# Reading a nanobody interface on a metallophosphatase

## The target and its site

The target is a metallophosphatase, a member of a family of enzymes that typically use bound metal ions to cleave phosphate esters. The chain shown may be one domain of a longer protein.

Target sequence: MSGRIYFLGDNHVSHEKIWRGRGFKSMEEHDLAVALSIFETCGRDDSLYLLGDISFGGAVAFHQSMMAAWREHRRKVGGPVPAETDRPKFSINVVQGNHDKSNMLRDLVSCGWITNYHSLREFRVGGQKVVATHVPIHPDCLDRWGINVHGHLHAHSINDHRYKCVSWEHYKKPVWIEDLIKPRNIV

The site combines a loop running from Ala83 to Phe90, two helical stretches (Val60 to His63, and Asp107 to Cys111) and a loop carrying Asp45 and Asp46. It therefore mixes acidic residues, a basic patch at Arg87 and Lys89, and greasier spots such as Val60 and Phe90.

## The starting nanobody

The binder is a nanobody, a single antibody domain that makes contact mainly through three loops, CDR1, CDR2 and CDR3. Residues are counted straight along each chain, not by an antibody numbering scheme.

Starting binder sequence: QVQLQESGGGLVQSGGSLRLSCAASRNISSLHAMGWYRQAPGNQRELVASIFGPKFRTYVDSVKGRFTISRDIAENTVYLQMNSLNPEDTAVYYCKGFKKRGSDIYDYWGKGTQVTVSS

In silico complex, binder last:
């Protein structure tokens, strides 16, 4: 059986200031919490799409935050503690944000953290077309065919039901694609 | 399929040095990570050093400053230079390669090489 598709935007690992606005006591507490939400949400065969601005400390900071969170998760739920070369049995892809340098993304591919990175990704769920981007796209691009799942706006949102902001501030965890696109008026 | 073969183990006096080699049957650049593990009798196998991506090297605390992991892509070989050895380093040392495709994990293990450090 295929896994679920999840979105998370604006991890902001190693960002000097975002943790204050997100209500954490330190950058370290913030980075651990964001990465821990990934391991608490995503399981075997799931696909996680990170919608940009994932790390301000490069690939090293991203690796360190993911390993720390994965080890903490395993201590809580049981099972083998992962080694530095272990990777989770879910896929991670990145939709590139304005702070995601290409060399960081290439390093994350080469060390097996991410499968690939993209400028945008399209999905189809039960006839509904979804486009995932870092920044929200112009509404003419969404005319008859799409919902835009995006990051970048943090706690803000566009007052238009076709835009779904998944910056960490909105849900504080990865969000299942079907929870974002639920049919209206179904009782 | 990647086959890994370790060499360079043996008996050495405390304070001495050894260099372990891990030769791969295929291009090692196709692997996301390679590393050295060790297992002493009665213990779990533990990661000692790893190399992944162009800039990442990791070491367990007990070997930092003494061991150096490196690779030679042209020779399809990963090395572990072990200096200032002590009896606690005695173990079977295993080479591991790792590849991830989406959700799927592929591990490749060598057969191991014995390192014995006498006092």

In CDR1, the binder's His32 rests on the target's Ser110, Cys111 and Gly112. In CDR2, Phe52 meets His63 and Cys111, while Phe56 covers Ala59 and Val60. In CDR3, Lys96 forms a salt bridge with Asp86, Phe98 lies on Arg87, Lys100 hydrogen-bonds to the backbone of Pro88 and Phe90, and Ile105 sits against Arg87 and Lys89. Asp104 is close to Asp45, and both are negative.

Every structure and every outcome here is computed by a prediction model; no assay has tested any of it, so whether these designs really bind is unknown. Each mutant is compared with the current lead, the best design so far.

## CDR3 over Asp86 and Arg87

Predict what the paired swaps K96T and F98N do to complex formation. It is predicted to be strongly disfavoured, so the starting design remains the current lead. Lys96 had its salt bridge with Asp86 and Phe98 its place on Arg87; neither replacement is placed reliably enough to read contacts. Probably the pair gives up too much at once, a positive charge and a greasy ring, though the two losses can't be separated.

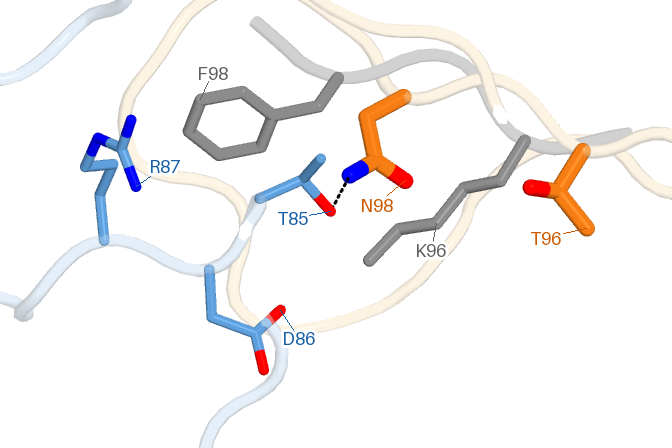
Close-up of K96T and F98N near the target's Thr85, Asp86 and Arg87, with the old side chains in gray, the new ones in orange and the target's residues in blue. Here and below, any dashes link polar atoms that lie close in one sampled model; the text goes by what most predictions agree on, which may be fewer bonds.

What do G53T, in CDR2, and F98V do together to the interaction with the target? They are predicted to loosen it, and the current lead stays. Gly53 scarcely met Ser110 and Cys111, whereas Thr53 reaches Asp107. Val98 leaves Arg87 for Thr85. Lys96 and Ser103 gain hydrogen bonds, but Pro54 loses Asp107 and Ile105 loses Lys89. With contacts both won and lost, the model doesn't show which swap matters.

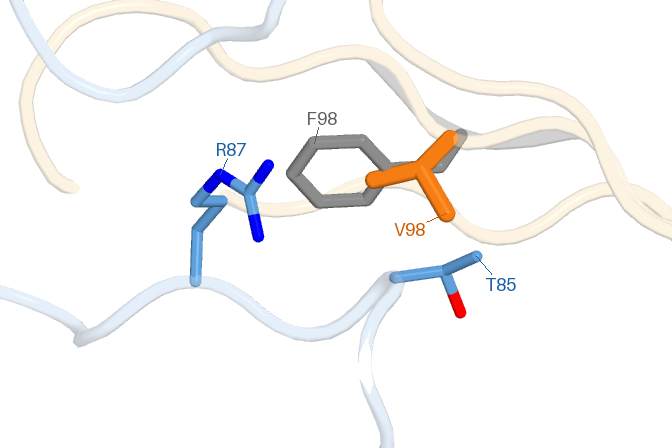
Close-up of F98V beside the target's Thr85 and Arg87.

Should we worry that F98W, on its own, might wreck binding? Yes, binding is predicted to worsen severely, and the current lead is kept. Phe98 lay on Arg87, but the model can't settle where Trp98 goes. Both side chains are aromatic, so the likelier problem is size: the larger ring may not fit here.

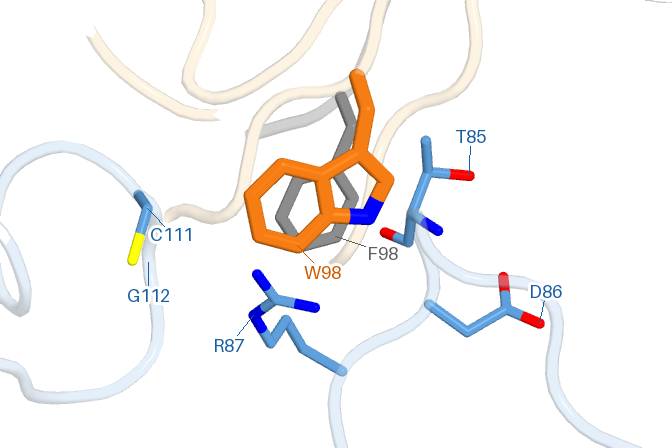
Close-up of F98W with the target's Thr85, Asp86, Arg87, Cys111 and Gly112.

## The tip of CDR3, near Asp45

Is D104R likely to hurt the interaction with the target? No, it is predicted to help, and this mutant becomes the current lead. Asp104 sat near Asp45, negative beside negative. Arg104 makes no lasting contact of its own, while neighbouring Ser103 now hydrogen-bonds to Asp45. As this is a single swap, the gain belongs to it, and relief from like-charge repulsion is a reasonable inference.

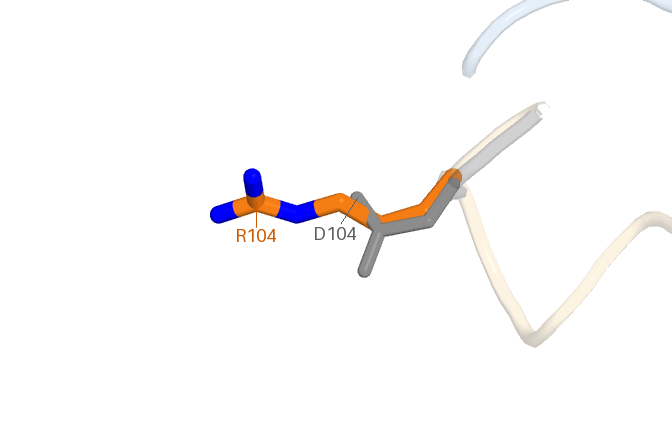
Close-up of D104R, where no target residue is close enough to be drawn.

In which direction do G102D and I105L push binding? Nowhere much: the prediction is about level, and the current lead stays without them. Asp102 only grazes Phe90, Ser91 and Thr115, just as Gly102 did. Leu105 keeps Lys89 but lets go of Arg87, and Ser103 loses both its hydrogen bond to Asp45 and its contact with Phe90. Leucine is about as greasy and bulky as isoleucine, which may help to keep the result level.

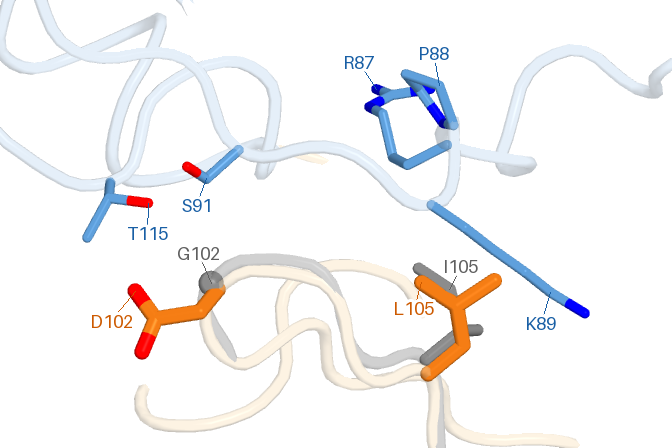
Close-up of G102D and I105L around the target's Arg87, Pro88, Lys89, Ser91 and Thr115.

## Across the three loops

How would H32N, in CDR1, and K96N, in CDR3, change the binder's engagement with the target? They are predicted to weaken it, so neither is carried forward. Asn32 looks well placed: it hydrogen-bonds to the backbone of Val109 and Ser110 and still touches Cys111 and Gly112. Lys96, only lightly touching Asp86 in the current lead, becomes an Asn with no lasting contact. Losing a positive charge beside Asp86 is a plausible cause, but the pair doesn't prove it.

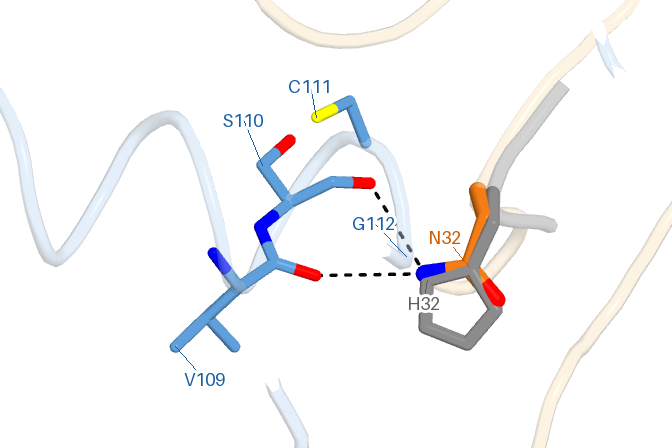
Close-up of H32N against the target's Val109, Ser110, Cys111 and Gly112.

Predict the effect of F56Y, in CDR2, with I105W, in CDR3, on complex formation. It is predicted to be strongly disfavoured, and the current lead stands. Phe56 covered Ala59, Val60 and His63, and Ile105 lay on Arg87 and Lys89; neither new side chain has a trustworthy position. Tyrosine adds a polar group at a largely greasy contact and tryptophan adds bulk, so either could be to blame.

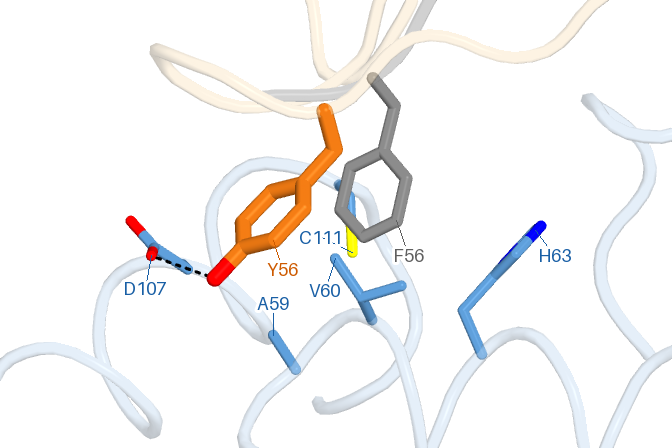
Close-up of F56Y near the target's Ala59, Val60, His63, Asp107 and Cys111.

## CDR3 beside Lys89 and Phe90

What does S103V do to the interaction with the target? Nothing notable; it is predicted to hold at about the same strength, and the current lead keeps Ser103. The serine hydrogen-bonded to Asp45 and touched Phe90. Val103 can't make that bond, but it rests on Asp45, Lys89 and Phe90. Perhaps the added greasy contact pays for the lost polar one.

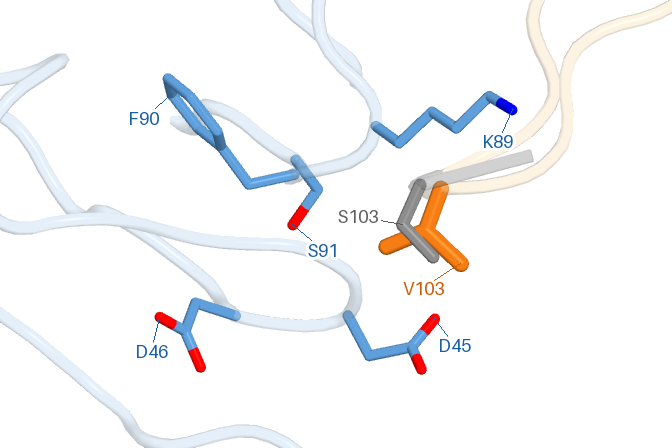
Close-up of S103V among the target's Asp45, Asp46, Lys89, Phe90 and Ser91.

Might S50R, in CDR2, and I105R, in CDR3, wreck binding? The prediction says yes, by a wide margin, and the current lead is unchanged. Ser50 merely brushed Glu84 and Thr85, while Ile105 sat on Arg87 and Lys89. Neither arginine can be placed with confidence. At 105, a positive charge would face two positive target residues, a likely source of trouble, although S50R could contribute too.

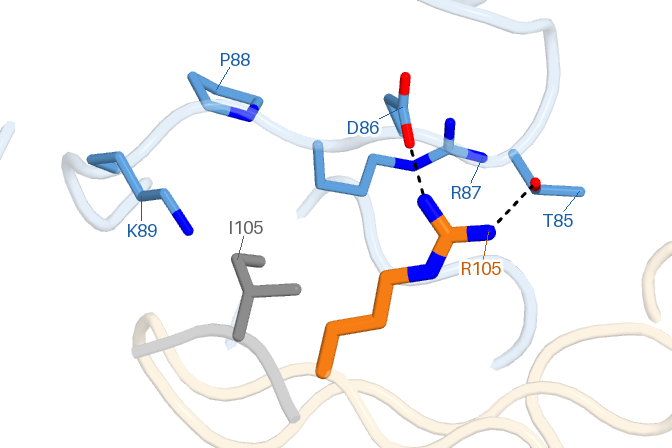
Close-up of I105R near the target's Thr85, Asp86, Arg87, Pro88 and Lys89.

Are G102A and S103D, taken together, likely to hurt the interaction? Yes, they are predicted to hurt it badly, and the current lead remains. Gly102 had only faint contacts, while Ser103 held its hydrogen bond to Asp45 and touched Phe90. The model gives no dependable position for either replacement. Asp103 would bring a negative charge towards Asp45 and Asp46, so repulsion is a fair suspicion, but G102A isn't cleared.

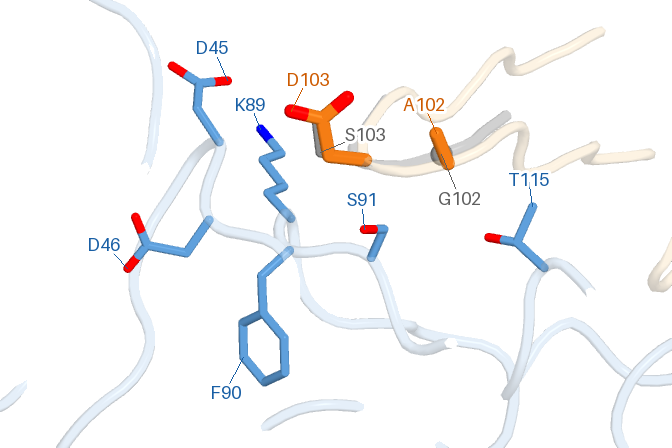
Close-up of G102A and S103D near the target's Asp45, Asp46, Lys89, Phe90, Ser91 and Thr115.

## CDR2 and its CDR3 neighbours

In which direction do G53W and F98W push binding? Steeply downward, by prediction, so the current lead stays. Gly53 just grazed Ser110 and Cys111, and Phe98 lay on Arg87; both tryptophans end up without a clear position. Added bulk is the probable difficulty, and F98W has already fared this badly by itself, so the role of G53W stays open.

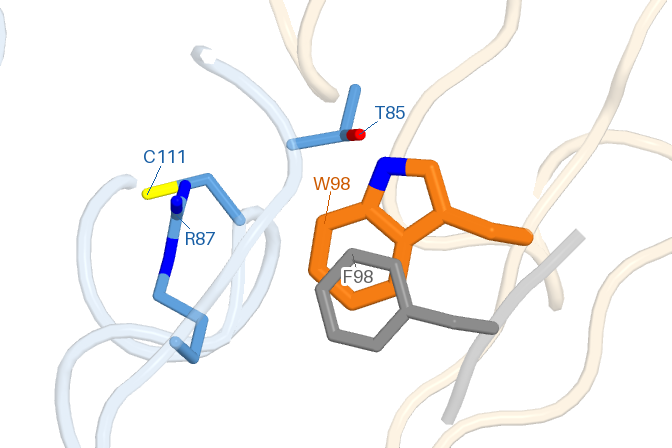
Close-up of F98W with the target's Thr85, Arg87 and Cys111.

How would G102W alone change the binder's engagement with the target? It is predicted to weaken it, and the current lead keeps Gly102. The glycine lightly touched Phe90, Ser91 and Thr115. Trp102 settles firmly on Thr115 instead, yet the prediction falls. One good contact evidently isn't enough; so large a side chain may be costly to accommodate.

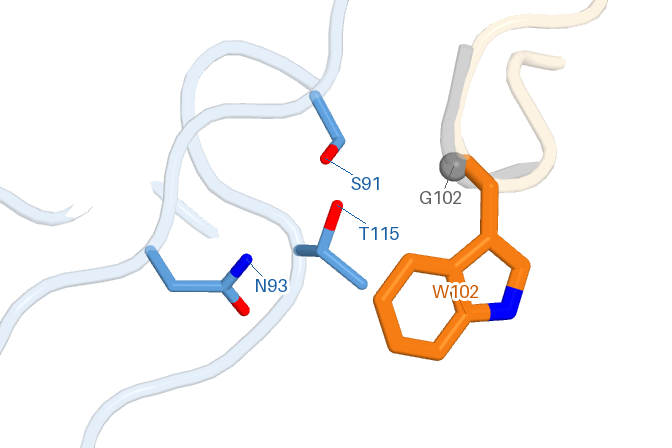
Close-up of G102W beside the target's Ser91, Asn93 and Thr115.

Predict the outcome of F52W with G53N, both in CDR2. Complex formation is predicted to be disfavoured, and the current lead holds. Trp52 keeps all of Phe52's partners, His63, Glu84, Thr85 and Cys111, and adds Arg87. Asn53 still makes only slight contact. Tyr37 and Lys96 even gain hydrogen bonds to Thr85, while Ala33 loses Thr85 and Phe56 loses His63. These contacts don't explain the drop.

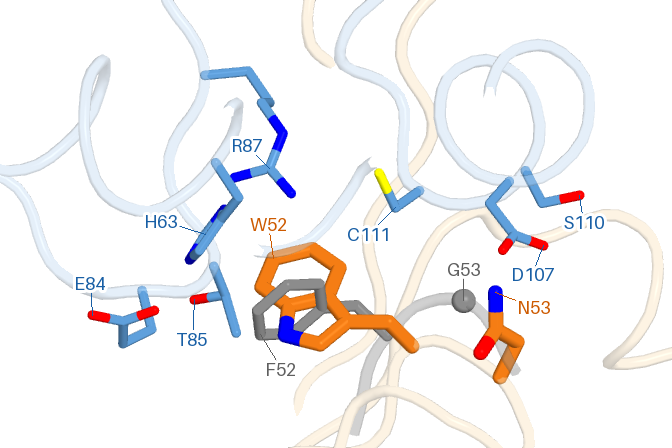
Close-up of F52W and G53N around the target's His63, Glu84, Thr85, Arg87, Asp107, Ser110 and Cys111.

## CDR1 and CDR2 along the helix

What do H32N and F52L do to the interaction? Together they are predicted to tighten it, and this mutant becomes the current lead. Asn32 again hydrogen-bonds to the backbone of Val109 and Ser110. Leu52 keeps Glu84 and Thr85 but releases His63 and Cys111, and Tyr37 gains a hydrogen bond to Thr85. Asparagine's small polar side chain seems suited to exposed backbone, though it made the same bonds in the weaker pairing with K96N, so partners matter.

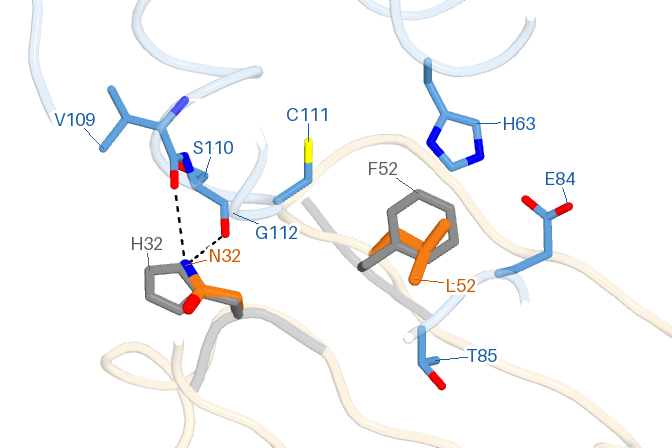
Close-up of H32N and F52L near the target's His63, Glu84, Thr85, Val109, Ser110, Cys111 and Gly112.

## The CDR1 core and the two ends of CDR3

Should we worry about M34V, in CDR1, combined with F98L and S103T, in CDR3? No, binding is predicted to improve by a large margin, and this mutant becomes the current lead. Val34 just touches Thr85, where Met34 had no lasting contact. Leu98 moves from Thr85 and Arg87 to Asp86. Thr103 gives up the hydrogen bond to Asp45 but rests on Asp45, Phe90 and Ser91. Nearby, Leu47 gains Ala83 and Thr85, while Lys55 loses a salt bridge with Asp107. Compact, partly greasy side chains may fit better here, but no swap can be credited alone.

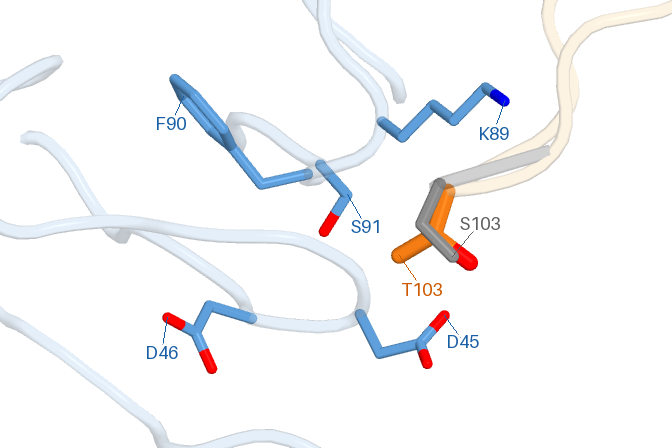
Close-up of S103T with the target's Asp45, Asp46, Lys89, Phe90 and Ser91.

This last lead is the best design overall, predicted to be far better than the start. It carries H32N, M34V, F52L, F98L, S103T and D104R.

Final binder sequence: QVQLQESGGGLVQSGGSLRLSCAASRNISSLNAVGWYRQAPGNQRELVASILGPKFRTYVDSVKGRFTISRDIAENTVYLQMNSLNPEDTAVYYCKGLKKRGTRIYDYWGKGTQVTVSS

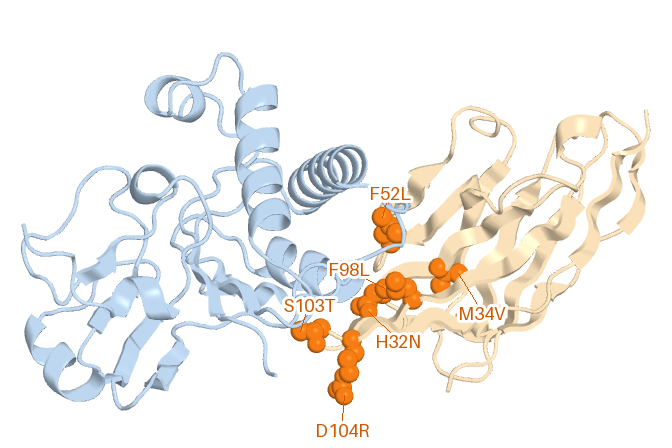
The whole final complex, with the target in pale blue, the binder in pale orange and the side chains that differ from the start as orange spheres.

## What this target wants from a binder

The predictions favor a CDR3 that matches the target's charges. Keep a lysine at 96, facing Asp86: both pairs that removed it fared worse. Keep Lys100, never varied here, which holds the backbone of Pro88 and Phe90. Avoid a negative charge at 104, near Asp45; D104R is the one improvement traced to a single swap. An aspartate at 103 is also suspect.

Position 98 favors a mid-sized greasy side chain. Leucine appears in the best design and tryptophan fails even alone, while valine and asparagine were tried only in weaker pairs. At 105, isoleucine or leucine looks suitable, and tryptophan and arginine look risky. Position 103 accepts serine, valine or threonine, and glycine is the safest choice at 102, where tryptophan alone does harm.

In CDR1, a small polar residue such as asparagine at 32 can reach the helix backbone at Val109 and Ser110. In CDR2, leucine at 52 sits in a better pair than tryptophan does. Phenylalanine at 56 is worth keeping over Val60 and His63, and no swap at Gly53 came with a gain. Where swaps arrived together, treat these preferences as leads to test one at a time.